Scientist: A phenylalanine on a loop marks this site on our target, the anaerobic ribonucleoside-triphosphate reductase-activating protein from Bacillota.

The target is: MASIKIAGVVNDSIVDGEGFRFTIFTQGCYHNCPECQNPQTHDVNGGRDVDTDELFEQICENPLLSGVTFSGGEPFLQPKPLAELAEKVHERGLDITTFTGYTLEQLWQMNNEDVNALLAQTDVLIDGPFVADKKDISLRFRGSSNQRVIDMNETRRTGQIVLVEE

The starting 75-residue minibinder is: PSKLTLQYLRMMIAVIFDIIFNITEMAKVIKEGTKDAPKKAKRFSKNIRYDIKLLRKASKAFRKAIKDDIKEALQ

Predicted structure:
Amino acid sequence: MASIKIAGVVNDSIVDGEGFRFTIFTQGCYHNCPECQNPQTHDVNGGRDVDTDELFEQICENPLLSGVTFSGGEPFLQPKPLAELAEKVHERGLDITTFTGYTLEQLWQMNNEDVNALLAQTDVLIDGPFVADKKDISLRFRGSSNQRVIDMNETRRTGQIVLVEE
Amino acid sequence: PSKLTLQYLRMMIAVIFDIIFNITEMAKVIKEGTKDAPKKAKRFSKNIRYDIKLLRKASKAFRKAIKDDIKEALQ
């Protein structure tokens, strides 16, 4: 059983990825984006520690979920427990969407085993920092136009970054 | 009503509010008429169509959950 530090959950979100989502807002972020939409998630000493098995039980309570979304501060500060949870989520036939303030290229350049494990478990990656000057409320699942919605399954299959169709 | 029934009702309400939000924002960008208004209006329209699909799914689940609650109450 693994532990993660979270700011909170939303058990039926429609704005954090495709379908109905169980969204986990992880605690801790160093990106310091101006006008960040989740500033309460920045303090790495904030939030609460939660057992991933307890989160998984909550995920299984709603049969309408399409998947689980990792968001909040920066999920890639805690990649190992999230990758372990994601594996269990996939065993239930649910998918994984991960938000990050990094770009996919930056995550690859880290050459970190735990980061790579979370990337391998991610079906859709929404990458890039929030940039207030590029804010666009018409965009689905992302706050600013510089961010990408990446189909990680097709990206892994083809070796090229593939974006999800709008 | 059961916990699941209330959850599905909450999900339907959230989708309805998102539909209203997208309709309202689409009307605003059309009235404003900037050069990117057609592109944004098209995105809001797609968001609305997507939300209608979610609403149908949640509504079906809600009706089933209500029916199940009634069965339990009559036993």

Colleague: Every structure and binding outcome here is computed, with nothing measured. Substituted positions are the binder's, and the residues they touch are the target's. The baseline is the best design so far.

Scientist: On helix 2, R43 salt-bridges D136 and touches S138, while K57 rests against L64. Would R to I at position 43 with K to G at position 57 hurt binding?

Colleague: Yes, it's predicted to hurt badly. No reliable complex emerges. Losing the bridge or loosening the helix with glycine could each contribute.

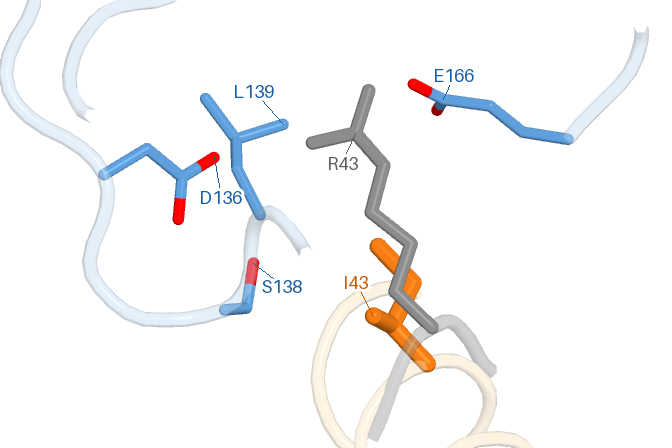
R to I at position 43, old side chain gray and new orange, with target D136, S138, L139 and E166 blue. The close-ups each come from a single predicted structure, whose polar contacts are dashed; only those that persist from model to model count as bonds in the text.

Scientist: M11, on helix 1, touches D12, F20 and L64; N47, on helix 2, meets S138's backbone and R140. Do M to E at position 11 and N to D at position 47 make a poorer binder?

Colleague: Yes, a poorer predicted binder. D47 pairs with R140 and E11 hydrogen-bonds to N62, but E11 leaves L64 and probably repels nearby D12.

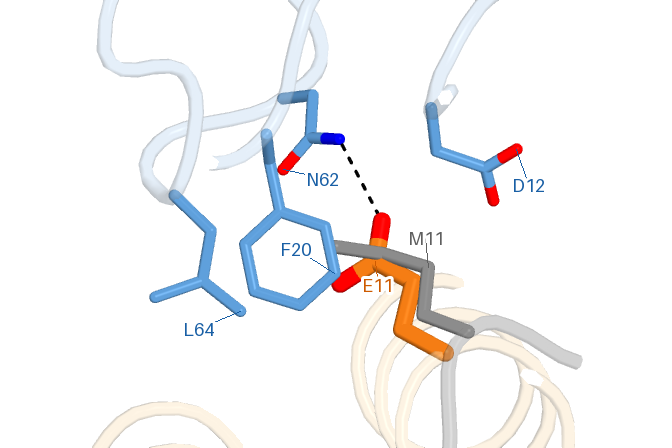
M to E at position 11, with target D12, F20, N62 and L64.

Scientist: On helix 1, A14 grazes I14 and D18 lies against it. Do A to K at position 14 and D to Y at position 18 lose or gain affinity?

Colleague: They gain predicted affinity and enter the baseline. K14 bonds to D12's carboxylate and backbone, while Y18 covers I14 and V15. Both charge pairing and nonpolar coverage plausibly help.

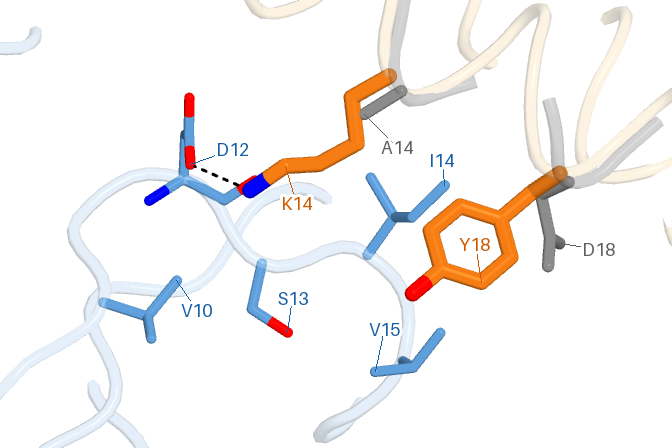
A to K at position 14 and D to Y at position 18, with target D12, I14 and V15.

Scientist: L4 touches P63, and K46 hydrogen-bonds to E166's backbone. How would L to A at position 4 and K to A at position 46 change engagement?

Colleague: They weaken modelled engagement. Neither alanine holds a contact, presumably being too short.

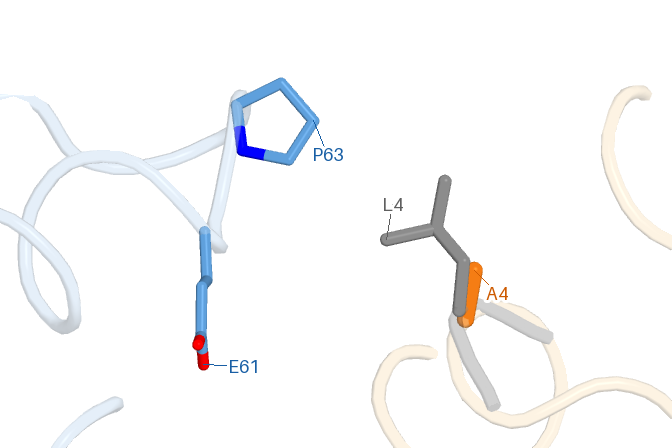
L to A at position 4, with target E61 and P63.

Scientist: With L4 against P63 and R43 bridging to D136, would L to M at position 4 and R to H at position 43 hurt?

Colleague: No, no real effect is predicted, so the baseline stays. M4 only brushes the target, and H43 loses the bridge but hydrogen-bonds to S138. A bridge from binder K3 to target E61 may compensate.

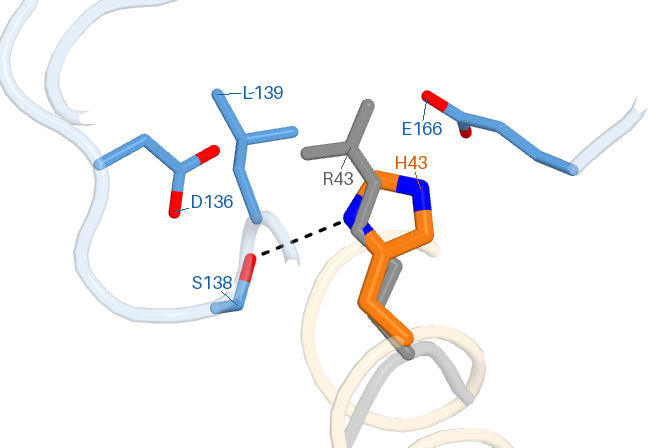
R to H at position 43, with target D136 and S138.

Scientist: K40 touches S138, and N47 bonds to its backbone. Do K to Q at position 40 and N to K at position 47 make a poorer binder?

Colleague: No, a better predicted binder, and the new baseline. Q40 hydrogen-bonds to D136; K47 bonds to I137's backbone and lies against S138 and R140. Either could secure this loop.

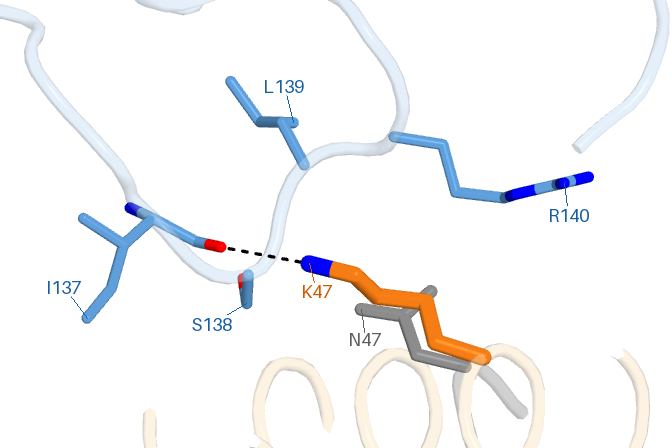
N to K at position 47, with target I137 through R140.

Scientist: M11 contacts D12, F20, N62 and L64, F21 grazes I137, and K46 bonds to E166. Is affinity lost or gained with M to Q at position 11, F to W at position 21 and K to I at position 46?

Colleague: Predicted affinity is lost. W21 meets I137 and Q11 hydrogen-bonds to N62, but Q11 loses L64 and I46 loses E166, which probably outweighs those gains.

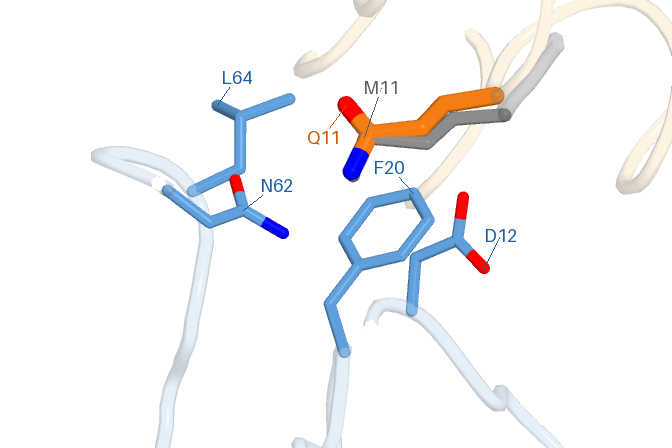
M to Q at position 11, with target D12, F20, N62 and L64.

Scientist: E25 touches I137, and L54, on helix 2, nestles against I14, G19 and F20. How would E to H at position 25 and L to W at position 54 change engagement?

Colleague: They greatly weaken it in the prediction. H25 keeps I137, but W54 retains only F20, and binder M11 loses N62 and L64. Tryptophan may be too bulky to seat.

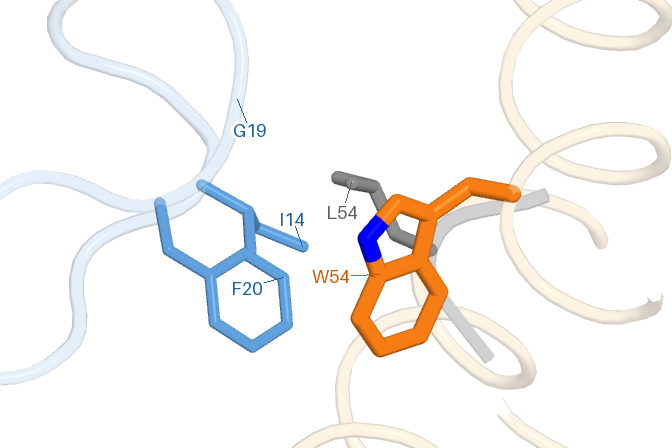
L to W at position 54, with target I14, G19 and F20.

Scientist: Q7 grazes N11 and N62, Q40 bonds to D136, and Y50 bonds to E18 and G19. Would Q to M at position 7, Q to K at position 40 and Y to R at position 50 hurt?

Colleague: No, they're actually predicted to help, and this trial becomes the baseline. M7 settles against N62, K40 touches S138, and R50 meets R140 despite their like charges. With hydrogen bonds lost, the contacts don't readily explain the gain.

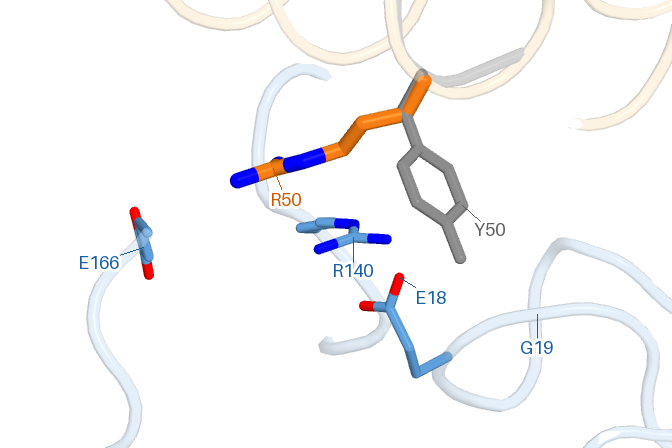
Y to R at position 50, with target E18, G19 and R140.

Scientist: M11 sits against D12, F20, N62 and L64, and Y18 covers I14 and V15. Do M to Y at position 11 and Y to D at position 18 make a poorer binder?

Colleague: Yes, a far poorer one is predicted, with no dependable placement. Crowding at 11 and lost coverage at 18 are both plausible.

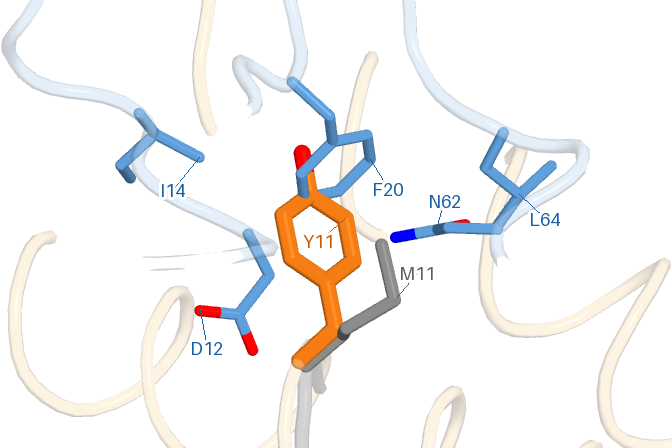
M to Y at position 11, overlaid on the earlier pose, with target D12, F20 and L64.

Scientist: Y18 covers that same pair, E32 has no lasting contact, and K47 bonds to the backbones of I137, S138 and L139. Do Y to D at position 18, E to K at position 32 and K to N at position 47 lose or gain affinity?

Colleague: They lose computed affinity. D18 misses V15, K32 stays unengaged, and N47 contacts only R140. The shorter side chains likely lack reach.

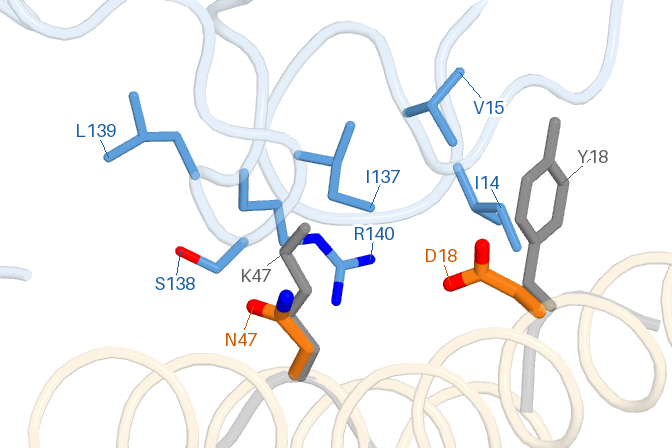
K to N at position 47 and Y to D at position 18, with target I14, V15 and I137 through R140.

Scientist: On helix 1, F21 skims I137 and E25 leans on it. How would F to I at position 21 and E to Y at position 25 change engagement?

Colleague: Modelled engagement is about unchanged, and the baseline stays. I21 makes no stable contact and Y25 keeps I137, suggesting a tolerant edge.

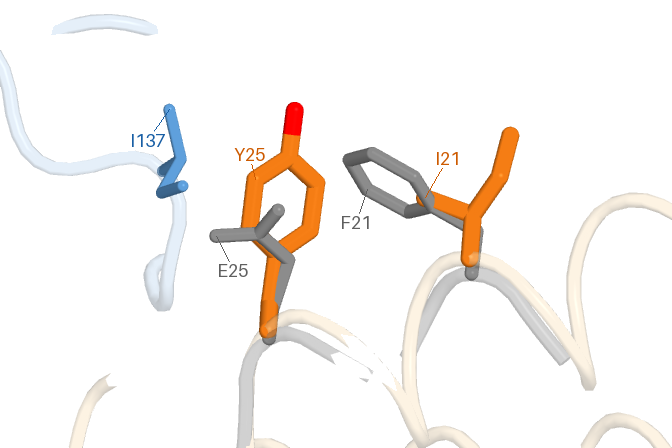
F to I at position 21 and E to Y at position 25, with target I137.

Scientist: M7 touches N62, E25 touches I137, and D51 brushes I14. Would M to E at position 7, E to F at position 25 and D to M at position 51 hurt?

Colleague: Yes, they're expected to hurt. F25 keeps I137 and M51 meets I14, but E7 scarcely reaches N62, and binder K47 loses its bond to S138. Those losses may dominate.

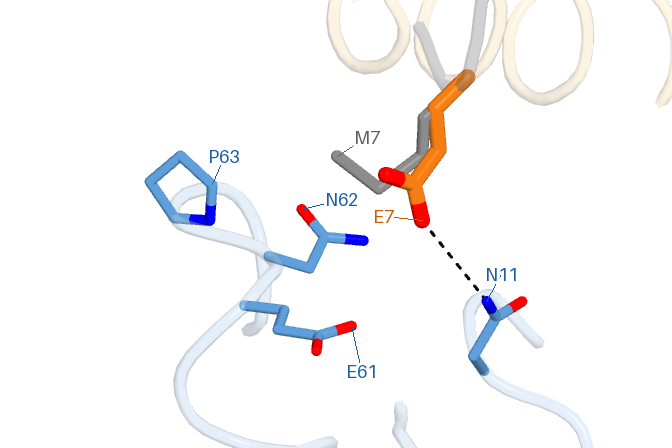
M to E at position 7, with target N11 and N62.

Scientist: F21 skims I137, and A61, on helix 2, touches L64. Do F to I at position 21 and A to G at position 61 make a poorer binder?

Colleague: Yes, poorer by prediction. Neither new residue holds a contact. Since I21 is tolerated alongside Y25, glycine is the likelier cause, removing a methyl group and perhaps loosening the helix.

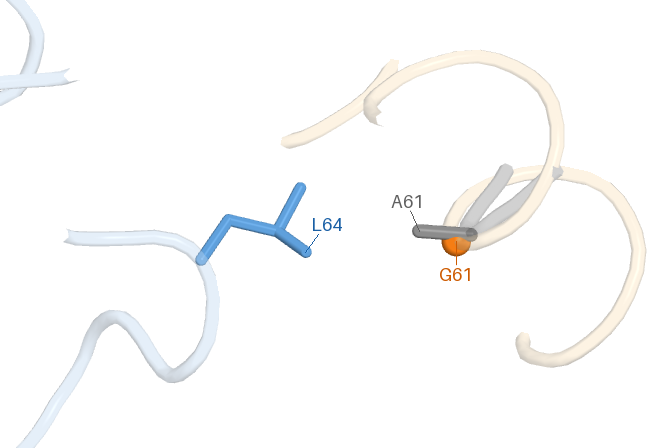
A to G at position 61, with target L64.

Scientist: R43 bridges to D136 and E166, and L54 meets I14, G19 and F20. Do R to K at position 43 and L to F at position 54 lose or gain affinity?

Colleague: Predicted affinity falls sharply. K43 loses both bridges, and binder K46 releases E166. F54 keeps leucine's partners, though its ring may fit less well. Either substitution could be responsible.

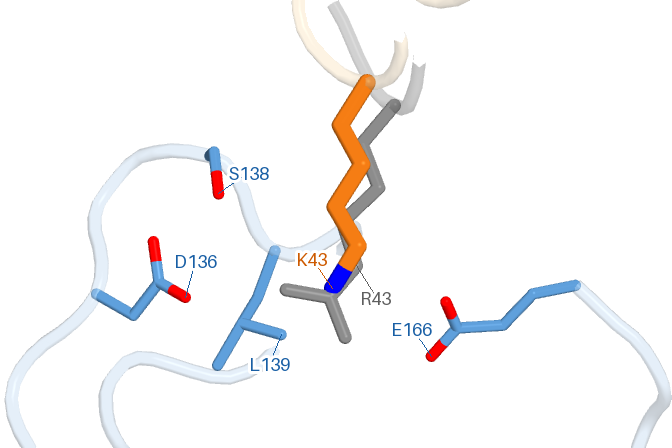
R to K at position 43, with target D136, S138 and E166.

Scientist: M11 and L54 both touch F20. How would M to E at position 11 and L to F at position 54 change engagement?

Colleague: They severely weaken computed engagement, leaving no trustworthy complex. An acid near target D12 and extra bulk near F20 are the suspects.

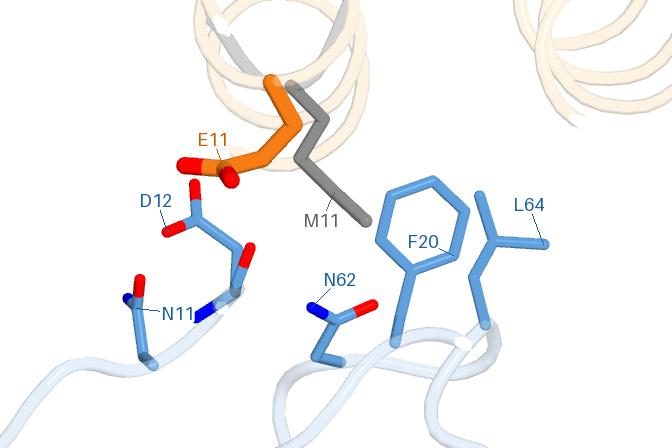
M to E at position 11, overlaid on the earlier pose, with target D12, F20 and L64.

Scientist: M7 rests on N62, and K40 on S138. Would M to A at position 7 and K to N at position 40 hurt?

Colleague: Yes, they're predicted to hurt. N40 adds a hydrogen bond to S138, but A7 loses N62, which may matter more.

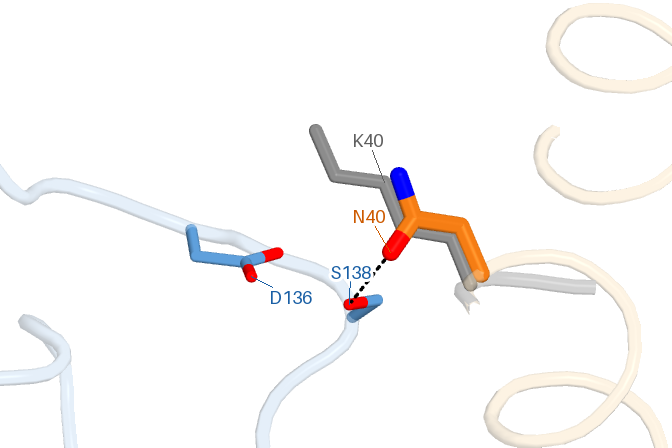
K to N at position 40, with target D136 and S138.

Scientist: Which design is best overall?

Colleague: The ninth trial's, carrying M7, K14, Y18, K47 and R50. It is predicted to bind far better than the start, with a confidently modelled interface.

Its sequence is: PSKLTLMYLRMMIKVIFYIIFNITEMAKVIKEGTKDAPKKAKRFSKKIRRDIKLLRKASKAFRKAIKDDIKEALQ

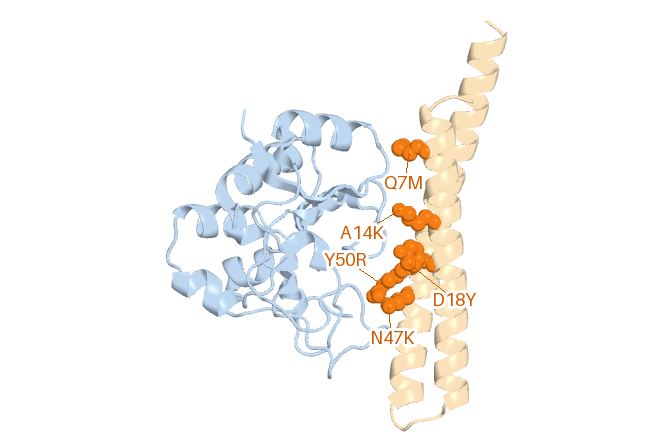
The final complex, target pale blue and binder pale orange, with side chains differing from the start as orange spheres.

Scientist: What does this target want from a binder?

Colleague: Substitutions come in groups, so individual roles are inferred. Over target I14, V15, F20 and L64, the predictions favor fitted, largely nonpolar side chains: binder M11, Y18, L54 and A61, with M7 reaching target N62. They also favor long, basic hydrogen-bond donors: K14 for target D12, R43 for D136 and E166, K46 for E166's backbone, and K47 for the backbone from I137 to L139.

They disfavor designs with polar or aromatic replacements at binder position 11, large rings at 54, glycine in helix 2, or contacting side chains trimmed to alanine.